The target is a Fido domain-containing protein.

Target sequence: MYYLSLNDAIRIHDEMVSSYGGTLGIRDEKLLESAVFRCQASFGGEDLYRDIFEKAAAIFHGIIFDHPFIDGNKRAAVACAIEFLERNAQVFIASNDEVVAFPLWVERNRPEIEEIARWFKRRCRRLTKRRKSEEDSKSD

Starting minibinder sequence: MDEFGEAFAELFDKLSEKYEGKELKEKIKKEFKKILKEKFPEFYKKYGKNSKNFRILYLLLKLEN

All structures and effects on binding described here come from computer prediction, not from laboratory experiments.

The first trial combines two binder mutations, Asn53Arg and Leu60Glu. Asn53, in a loop, only grazes the target's Glu15 and Glu83, while Leu60, in the fourth helix, rests against the target's Met16, Arg75 and Val78. The variant is a far poorer predicted binder than the starting design and is dropped. It has no reliable modelled pose. Burying a charge beside methionine and valine may be costly, but this trial alone cannot separate the two mutations.

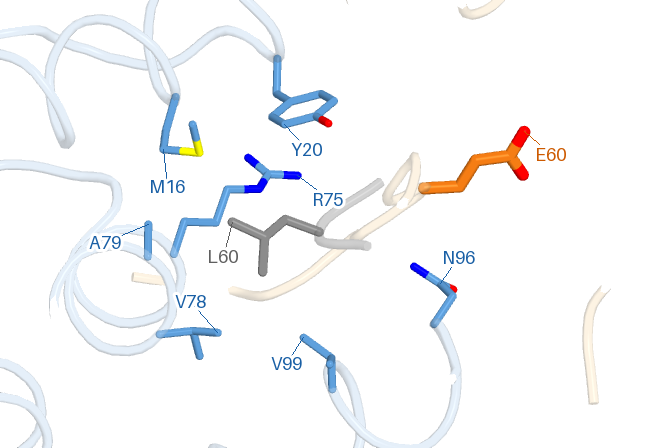
Leu60Glu, overlaid on the earlier pose near target Met16, Arg75 and Val78, with the old side chain gray, the new one orange and target residues blue. Only one of the repeated predictions is pictured each time, with dashes for its possible hydrogen bonds; the text counts only contacts that most of the models share.

Leu60Phe puts an aromatic ring into that same site among the target's Met16, Arg75 and Val78. This is expected to hurt binding, so leucine stays. The model cannot place the variant with confidence. Since phenylalanine is also hydrophobic, its size or shape is the likelier problem.

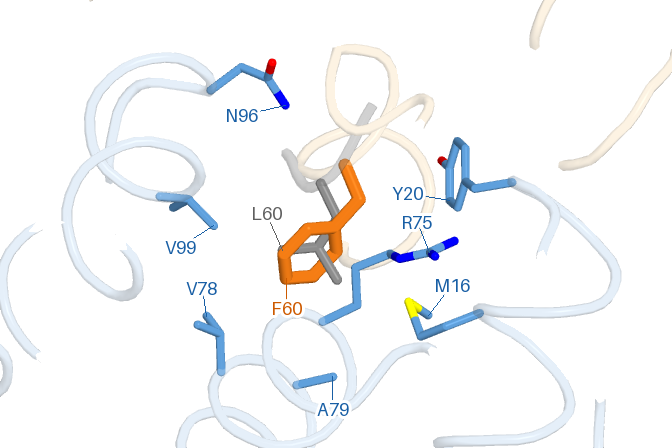
Leu60Phe near target Met16, Arg75 and Val78.

Next come Phe12Asn and Ile56Leu together. Phe12, in the binder's first helix, lies against the target's Val91, Ile93 and Arg125, and Ile56, in the fourth, meets the target's Ala79 and Ile82. The pair is predicted to bind much worse and is discarded. No dependable pose emerges. Losing the ring could weaken one hydrophobic patch and moving a methyl branch could disturb the other, so either may be responsible.

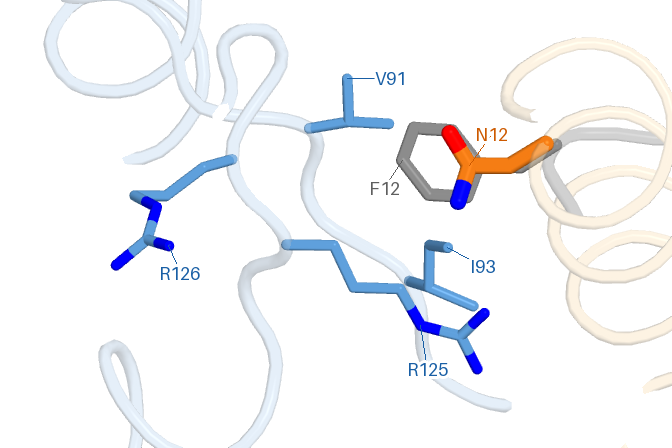
Phe12Asn, overlaid on the earlier pose near target Val91, Ile93 and Arg125.

Asn53Arg is now tried alone, lengthening the loop residue that hardly reaches the target's Glu15 and Glu83. Predicted binding is about the same, and the starting design remains the running best. Arg53 forms salt bridges with both glutamates and lies against the target's Ile12 and Glu15. Such bridges may gain little over the contacts with water they replace. The result also points to Leu60Glu as the main problem in the first trial.

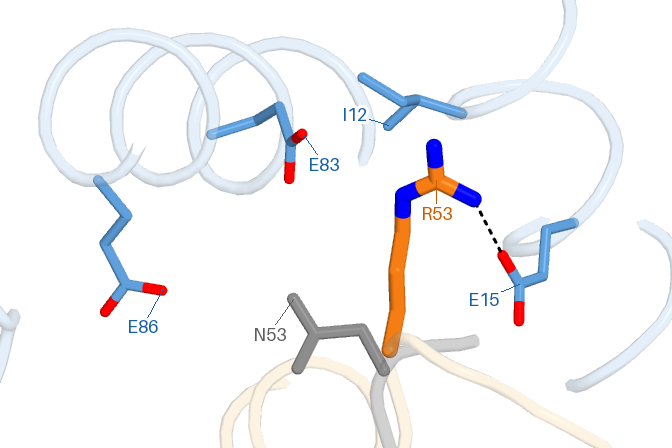
Asn53Arg near target Ile12, Glu15 and Glu83.

Asp13Glu and Tyr47Trp each enlarge a side chain while keeping its character. Asp13, in the first helix, forms a salt bridge with the target's Arg125, and Tyr47, in the third, covers the target's Ser19 and Tyr20. The pair makes no real difference to predicted binding and is not kept. Glu13 only brushes Arg125. Trp47 loses Tyr20 but still touches Ser19 and hydrogen-bonds to its backbone, while the binder's Met1 loses the target's Ala94. These sites may be tolerant, or small gains and losses may cancel.

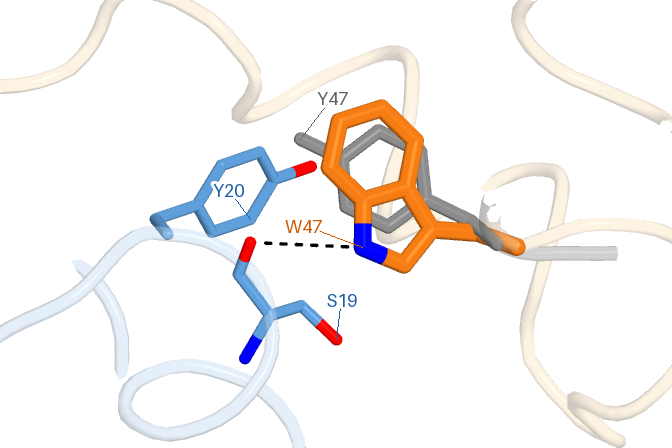
Tyr47Trp near target Ser19 and Tyr20.

In the next trial, Asp13Asn removes the charge that pairs with the target's Arg125, and Leu60Lys adds one amid the target's Met16, Arg75 and Val78. The result is a much poorer predicted binder, with no trustworthy pose, and is set aside. Lysine in a largely hydrophobic site next to an arginine is a plausible cause, although the lost charge at position 13 may contribute.

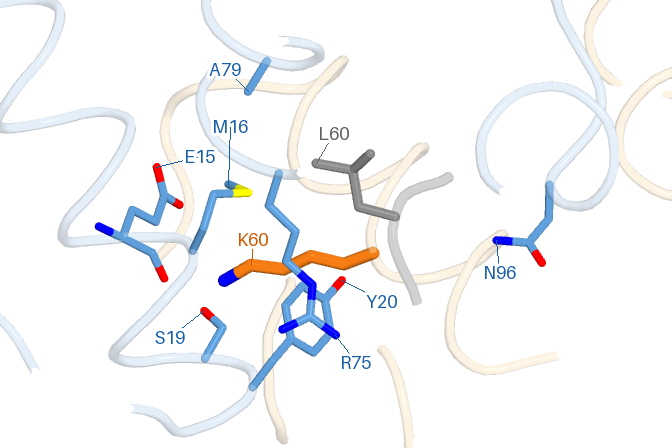
Leu60Lys, overlaid on the earlier pose near target Met16, Arg75 and Ala79.

Glu64Lys reverses a charge in the binder's C-terminal loop, where the glutamate makes only glancing contact with the target's Lys74 and Arg75. It is expected to hurt greatly, and Glu64 is retained. The modelled pose becomes uncertain. Charges act at a distance, so turning attraction to those two basic residues into repulsion could matter even without close contact.

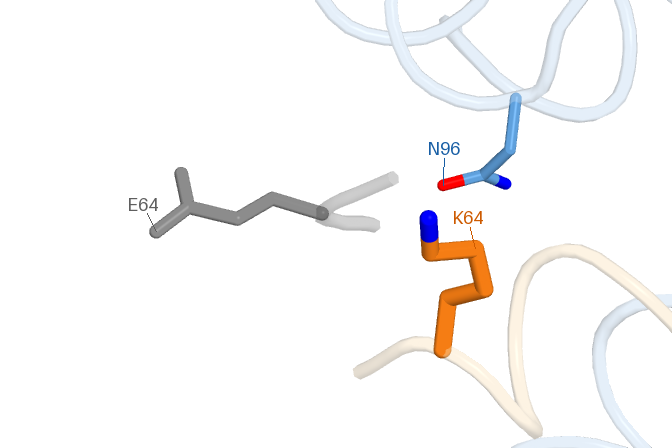
Glu64Lys, shown with target Asn96.

Leu60Val shortens the side chain that sits against the target's Met16, Arg75 and Val78. This variant is a better predicted binder and becomes the running best. Val60 keeps Arg75 and Val78 but no longer reaches Met16. Taken with the glutamate, phenylalanine and lysine variants, this suggests a tight site that prefers a small nonpolar group, perhaps letting the helix sit more comfortably.

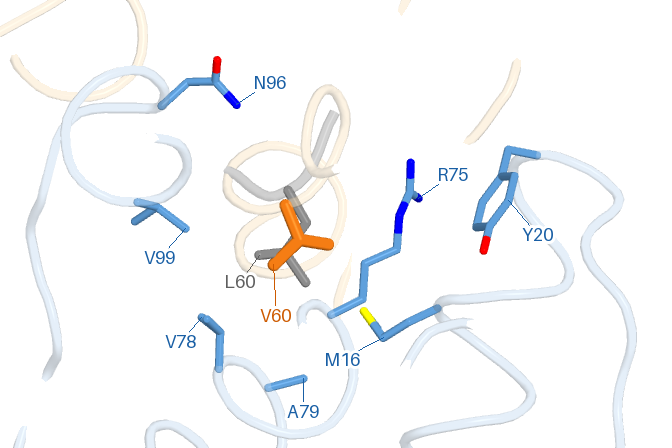
Leu60Val near target Met16, Arg75 and Val78.

On the Val60 design, Ile56Phe enlarges a residue that now touches the target's Met16, Ala79 and Ile82. Binding is predicted to be far worse, so isoleucine stays. The model finds no convincing pose. The ring probably cannot fit where this helix presses against the target's helices.

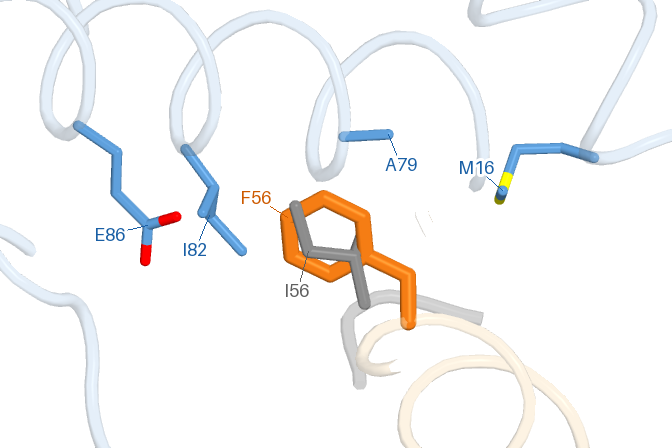
Ile56Phe near target Met16, Ala79 and Ile82.

Leu61Lys changes the end of the fourth helix, where the leucine's only steady contact in the running best is a hydrogen bond from its backbone to the target's Arg75. The mutation is predicted to bind far better and joins Val60 in the running best. Lys61 keeps that bond and lies against the target's Tyr20 and Asn96, although the binder's Phe12 loses the target's Ile93. Lysine may suit a partly exposed position because its long stem can pack while its charged tip stays in water.

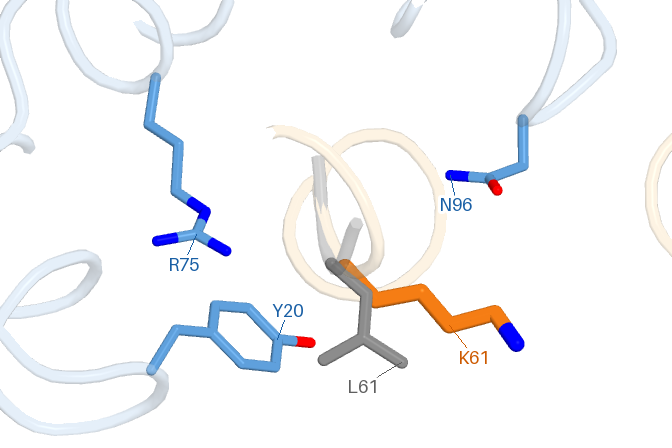
Leu61Lys near target Tyr20, Arg75 and Asn96.

Lys62Trp alters the neighboring loop residue, which leans on the target's Asn96. It yields a far poorer predicted binder and is rejected. Trp62 only skims the target's Arg75, Asn96 and Val100. Elsewhere, Val60 trades the target's Arg75 for Met16, Met1 and Lys25 each lose a contact, and Phe12 and Lys61 each gain one. The bulky ring seems to shift the binder without finding a pocket of its own.

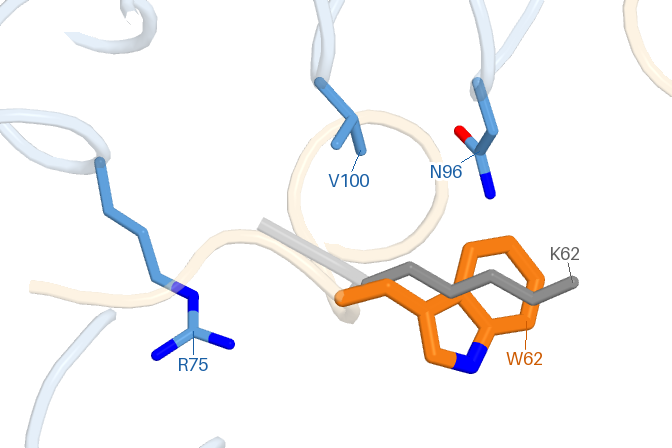
Lys62Trp near target Arg75, Asn96 and Val100.

Asn53Arg returns, this time with Leu63Ile. Asn53 still scarcely meets the target's Glu15 and Glu83. Leu63, in the C-terminal loop, nestles against the target's Lys74, Arg75, Val100 and Pro103, with its backbone hydrogen-bonded to Arg75. Together the mutations are expected to help, and both enter the running best.

Arg53 forms a salt bridge with the target's Glu15 and touches Ile12. Ile63 gives up Pro103 but adds the target's Val78 and Val99, keeping its other contacts. Nearby, Ile56 gains the target's Glu83 and Lys61 loses Asn96. A closer hydrophobic fit at position 63 is an appealing explanation, since Asn53Arg alone was neutral, but that test used an earlier design and Leu63Ile is not tested alone.

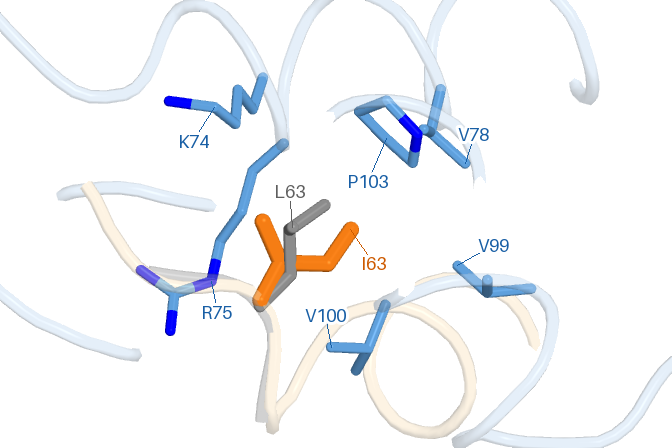
Leu63Ile near target Lys74, Arg75, Val78, Val99, Val100 and Pro103.

Asp13Gln neutralizes the first-helix partner of the target's Arg125. Predicted binding is essentially unchanged, and the running best keeps Asp13. Gln13 makes no lasting contact with the target, while the binder's Phe12 and Ile56 pick up the target's Ile93 and Met16, respectively. As with Asp13Glu, the salt bridge appears dispensable.

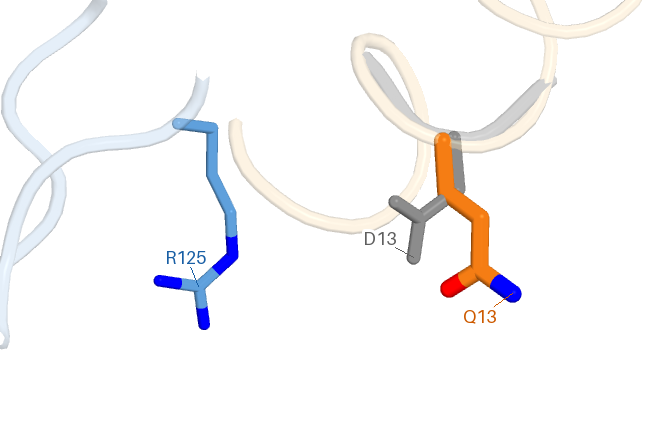
Asp13Gln near target Arg125.

Phe8Leu trims a first-helix residue that rests on the target's Val91 and Ile93. It is expected neither to help nor to hurt, and is not adopted. Leu8 holds on to Ile93 only. Among other shifts, Phe12 reaches the target's Arg126, Arg53 pairs with Glu83 but nears the like-charged Arg11, and Arg55 loses its bond to the target's Phe92 backbone. A smaller hydrophobic group seems adequate here.

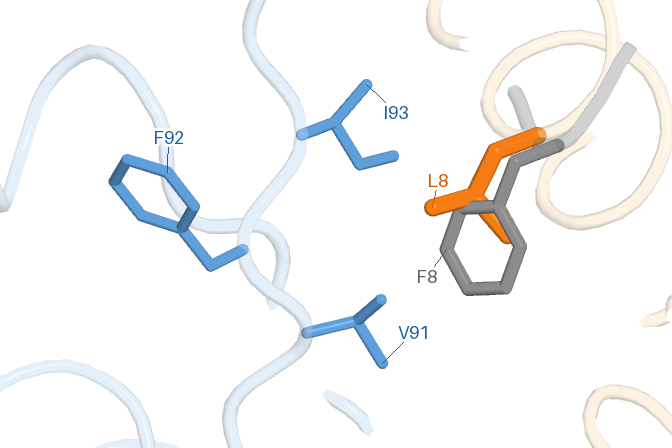
Phe8Leu near target Val91, Phe92 and Ile93.

Tyr47Leu is next paired with Arg55Tyr. Tyr47 lies on the target's Ser19 and Tyr20 and now hydrogen-bonds to the Ser19 backbone. Arg55, in the fourth helix, makes a salt bridge with the target's Glu86 and a hydrogen bond to the Phe92 backbone. The variant is predicted to bind worse and goes no further.

Leu47 keeps the packing but not the hydrogen bond. Tyr55 packs against Phe92 and keeps the bond there, but cannot replace the salt bridge. The binder's Asp2 and Lys25 also lose backbone partners, while Phe12, Arg53 and Tyr58 gain contacts. The lost polar links may outweigh the gains, though neither mutation can be singled out.

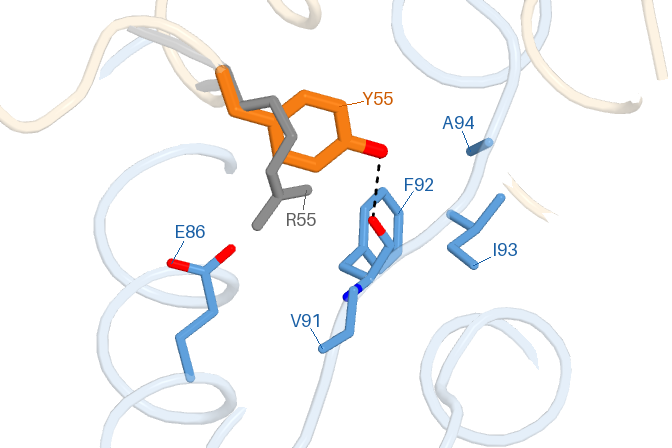
Arg55Tyr near target Glu86 and Phe92.

Asp2Glu and Lys25Val change two residues that hydrogen-bond to the target's backbone. Asp2, in the N-terminal loop, bonds to Asn96 and touches Ser95, while Lys25, in the second helix, bonds to Glu86 and touches Leu127. This combination is expected to hurt badly and is left behind. Glu2 has no stable contact, and Val25 keeps only Leu127. Met1 also loses the target's Ile93 and Ala94, although Phe12 gains Ile93. Both bonds probably depend on side-chain reach and chemistry, but their separate importance is unknown.

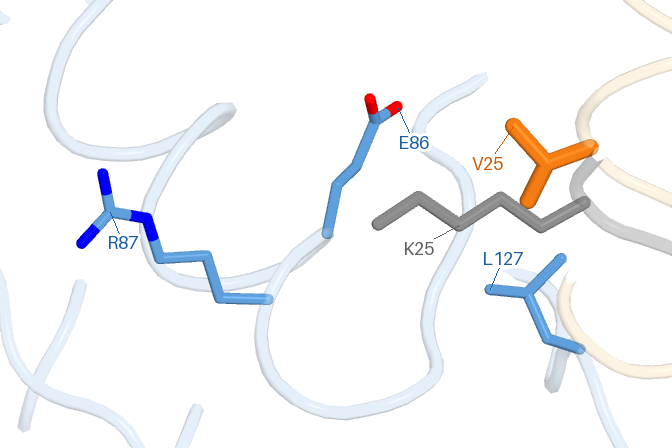
Lys25Val near target Glu86, Arg87 and Leu127.

Met1Tyr replaces the binder's first residue, which stretches along the target's Ile93, Ala94 and Ser95. The variant is a much poorer predicted binder, so methionine remains. Tyr1 loses Ser95, keeps the other two and adds a hydrogen bond to the target's Arg125, while the binder's Asn65 gains one to the target's Gly72 backbone. These contacts do not explain so large a drop.

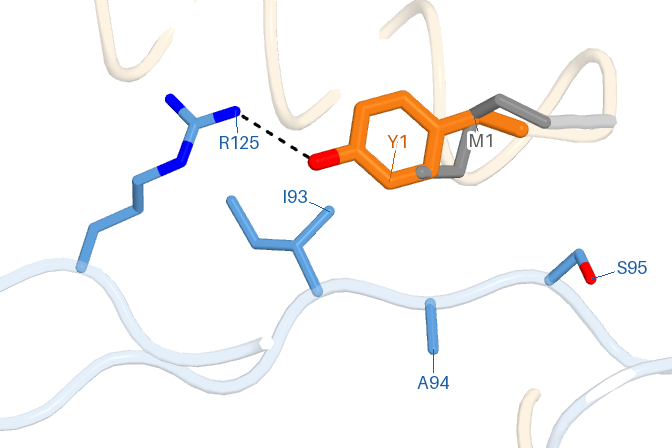
Met1Tyr near target Ile93, Ala94, Ser95 and Arg125.

Ile56Lys and Ile63Asp put charges at two packed positions. Ile56 contacts the target's Ala79, Ile82 and Glu83, and Ile63 contacts Lys74, Arg75, Val78, Val99 and Val100. The pair is predicted to bind far worse and is not kept. No credible pose results. Each new charge has an opposite charge nearby, but that probably cannot repay the cost of burial and lost hydrophobic packing. Either mutation could dominate.

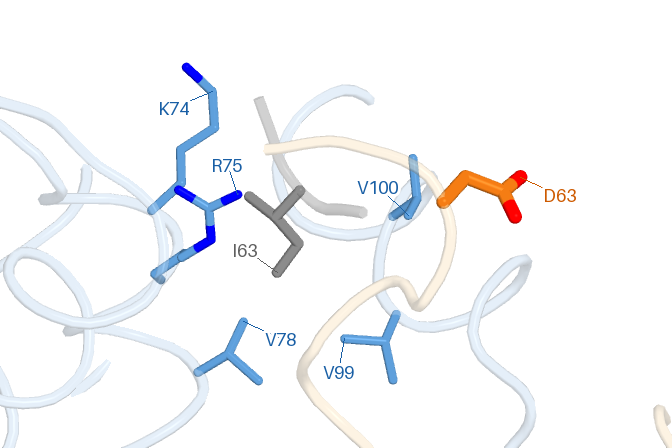
Ile63Asp, overlaid on the earlier pose near target Lys74, Arg75, Val78, Val99 and Val100.

The overall best design carries Asn53Arg, Leu60Val, Leu61Lys and Leu63Ile. It is a far better predicted binder than the starting design, and its interface is modelled with confidence.

Final sequence: MDEFGEAFAELFDKLSEKYEGKELKEKIKKEFKKILKEKFPEFYKKYGKNSKRFRILYLVKKIEN

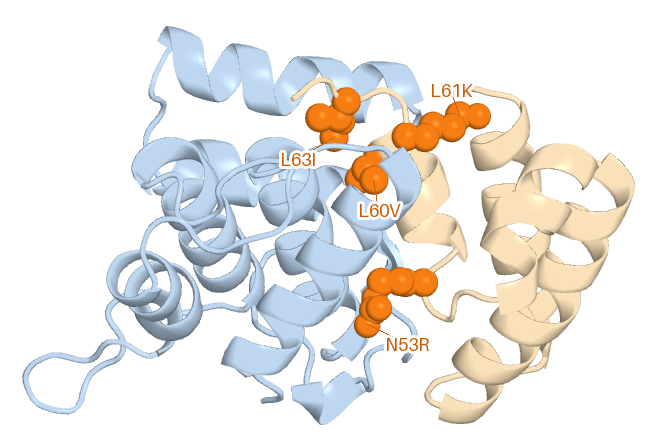
The final complex, with the target pale blue, the binder pale orange and the side chains that differ from the start as orange spheres.

The predictions favor a close fit along the binder's fourth helix and the loop after it. They prefer isoleucine at position 56, against the target's Ala79 and Ile82, and a small nonpolar valine at 60, against Arg75 and Val78. Lysine at 61, beside the target's Tyr20, brings the largest predicted gain. Isoleucine at 63 suits the target's Val78, Val99 and Val100, though it shares credit with Arg53.

Around this core, the predictions favor keeping the binder's Met1, Lys62 and the acidic Glu64. Evidence from paired mutations also supports, less firmly, an aromatic residue at 12 and the polar links made by Asp2, Lys25, Tyr47 and Arg55. Positions 8 and 13 look more forgiving. The changes to avoid are aromatic rings at 1, 56, 60 or 62, a positive charge at 64, and probably any charge at 56, 60 or 63. For this target, a well-fitting side chain counts for more in the predictions than an extra salt bridge or hydrogen bond.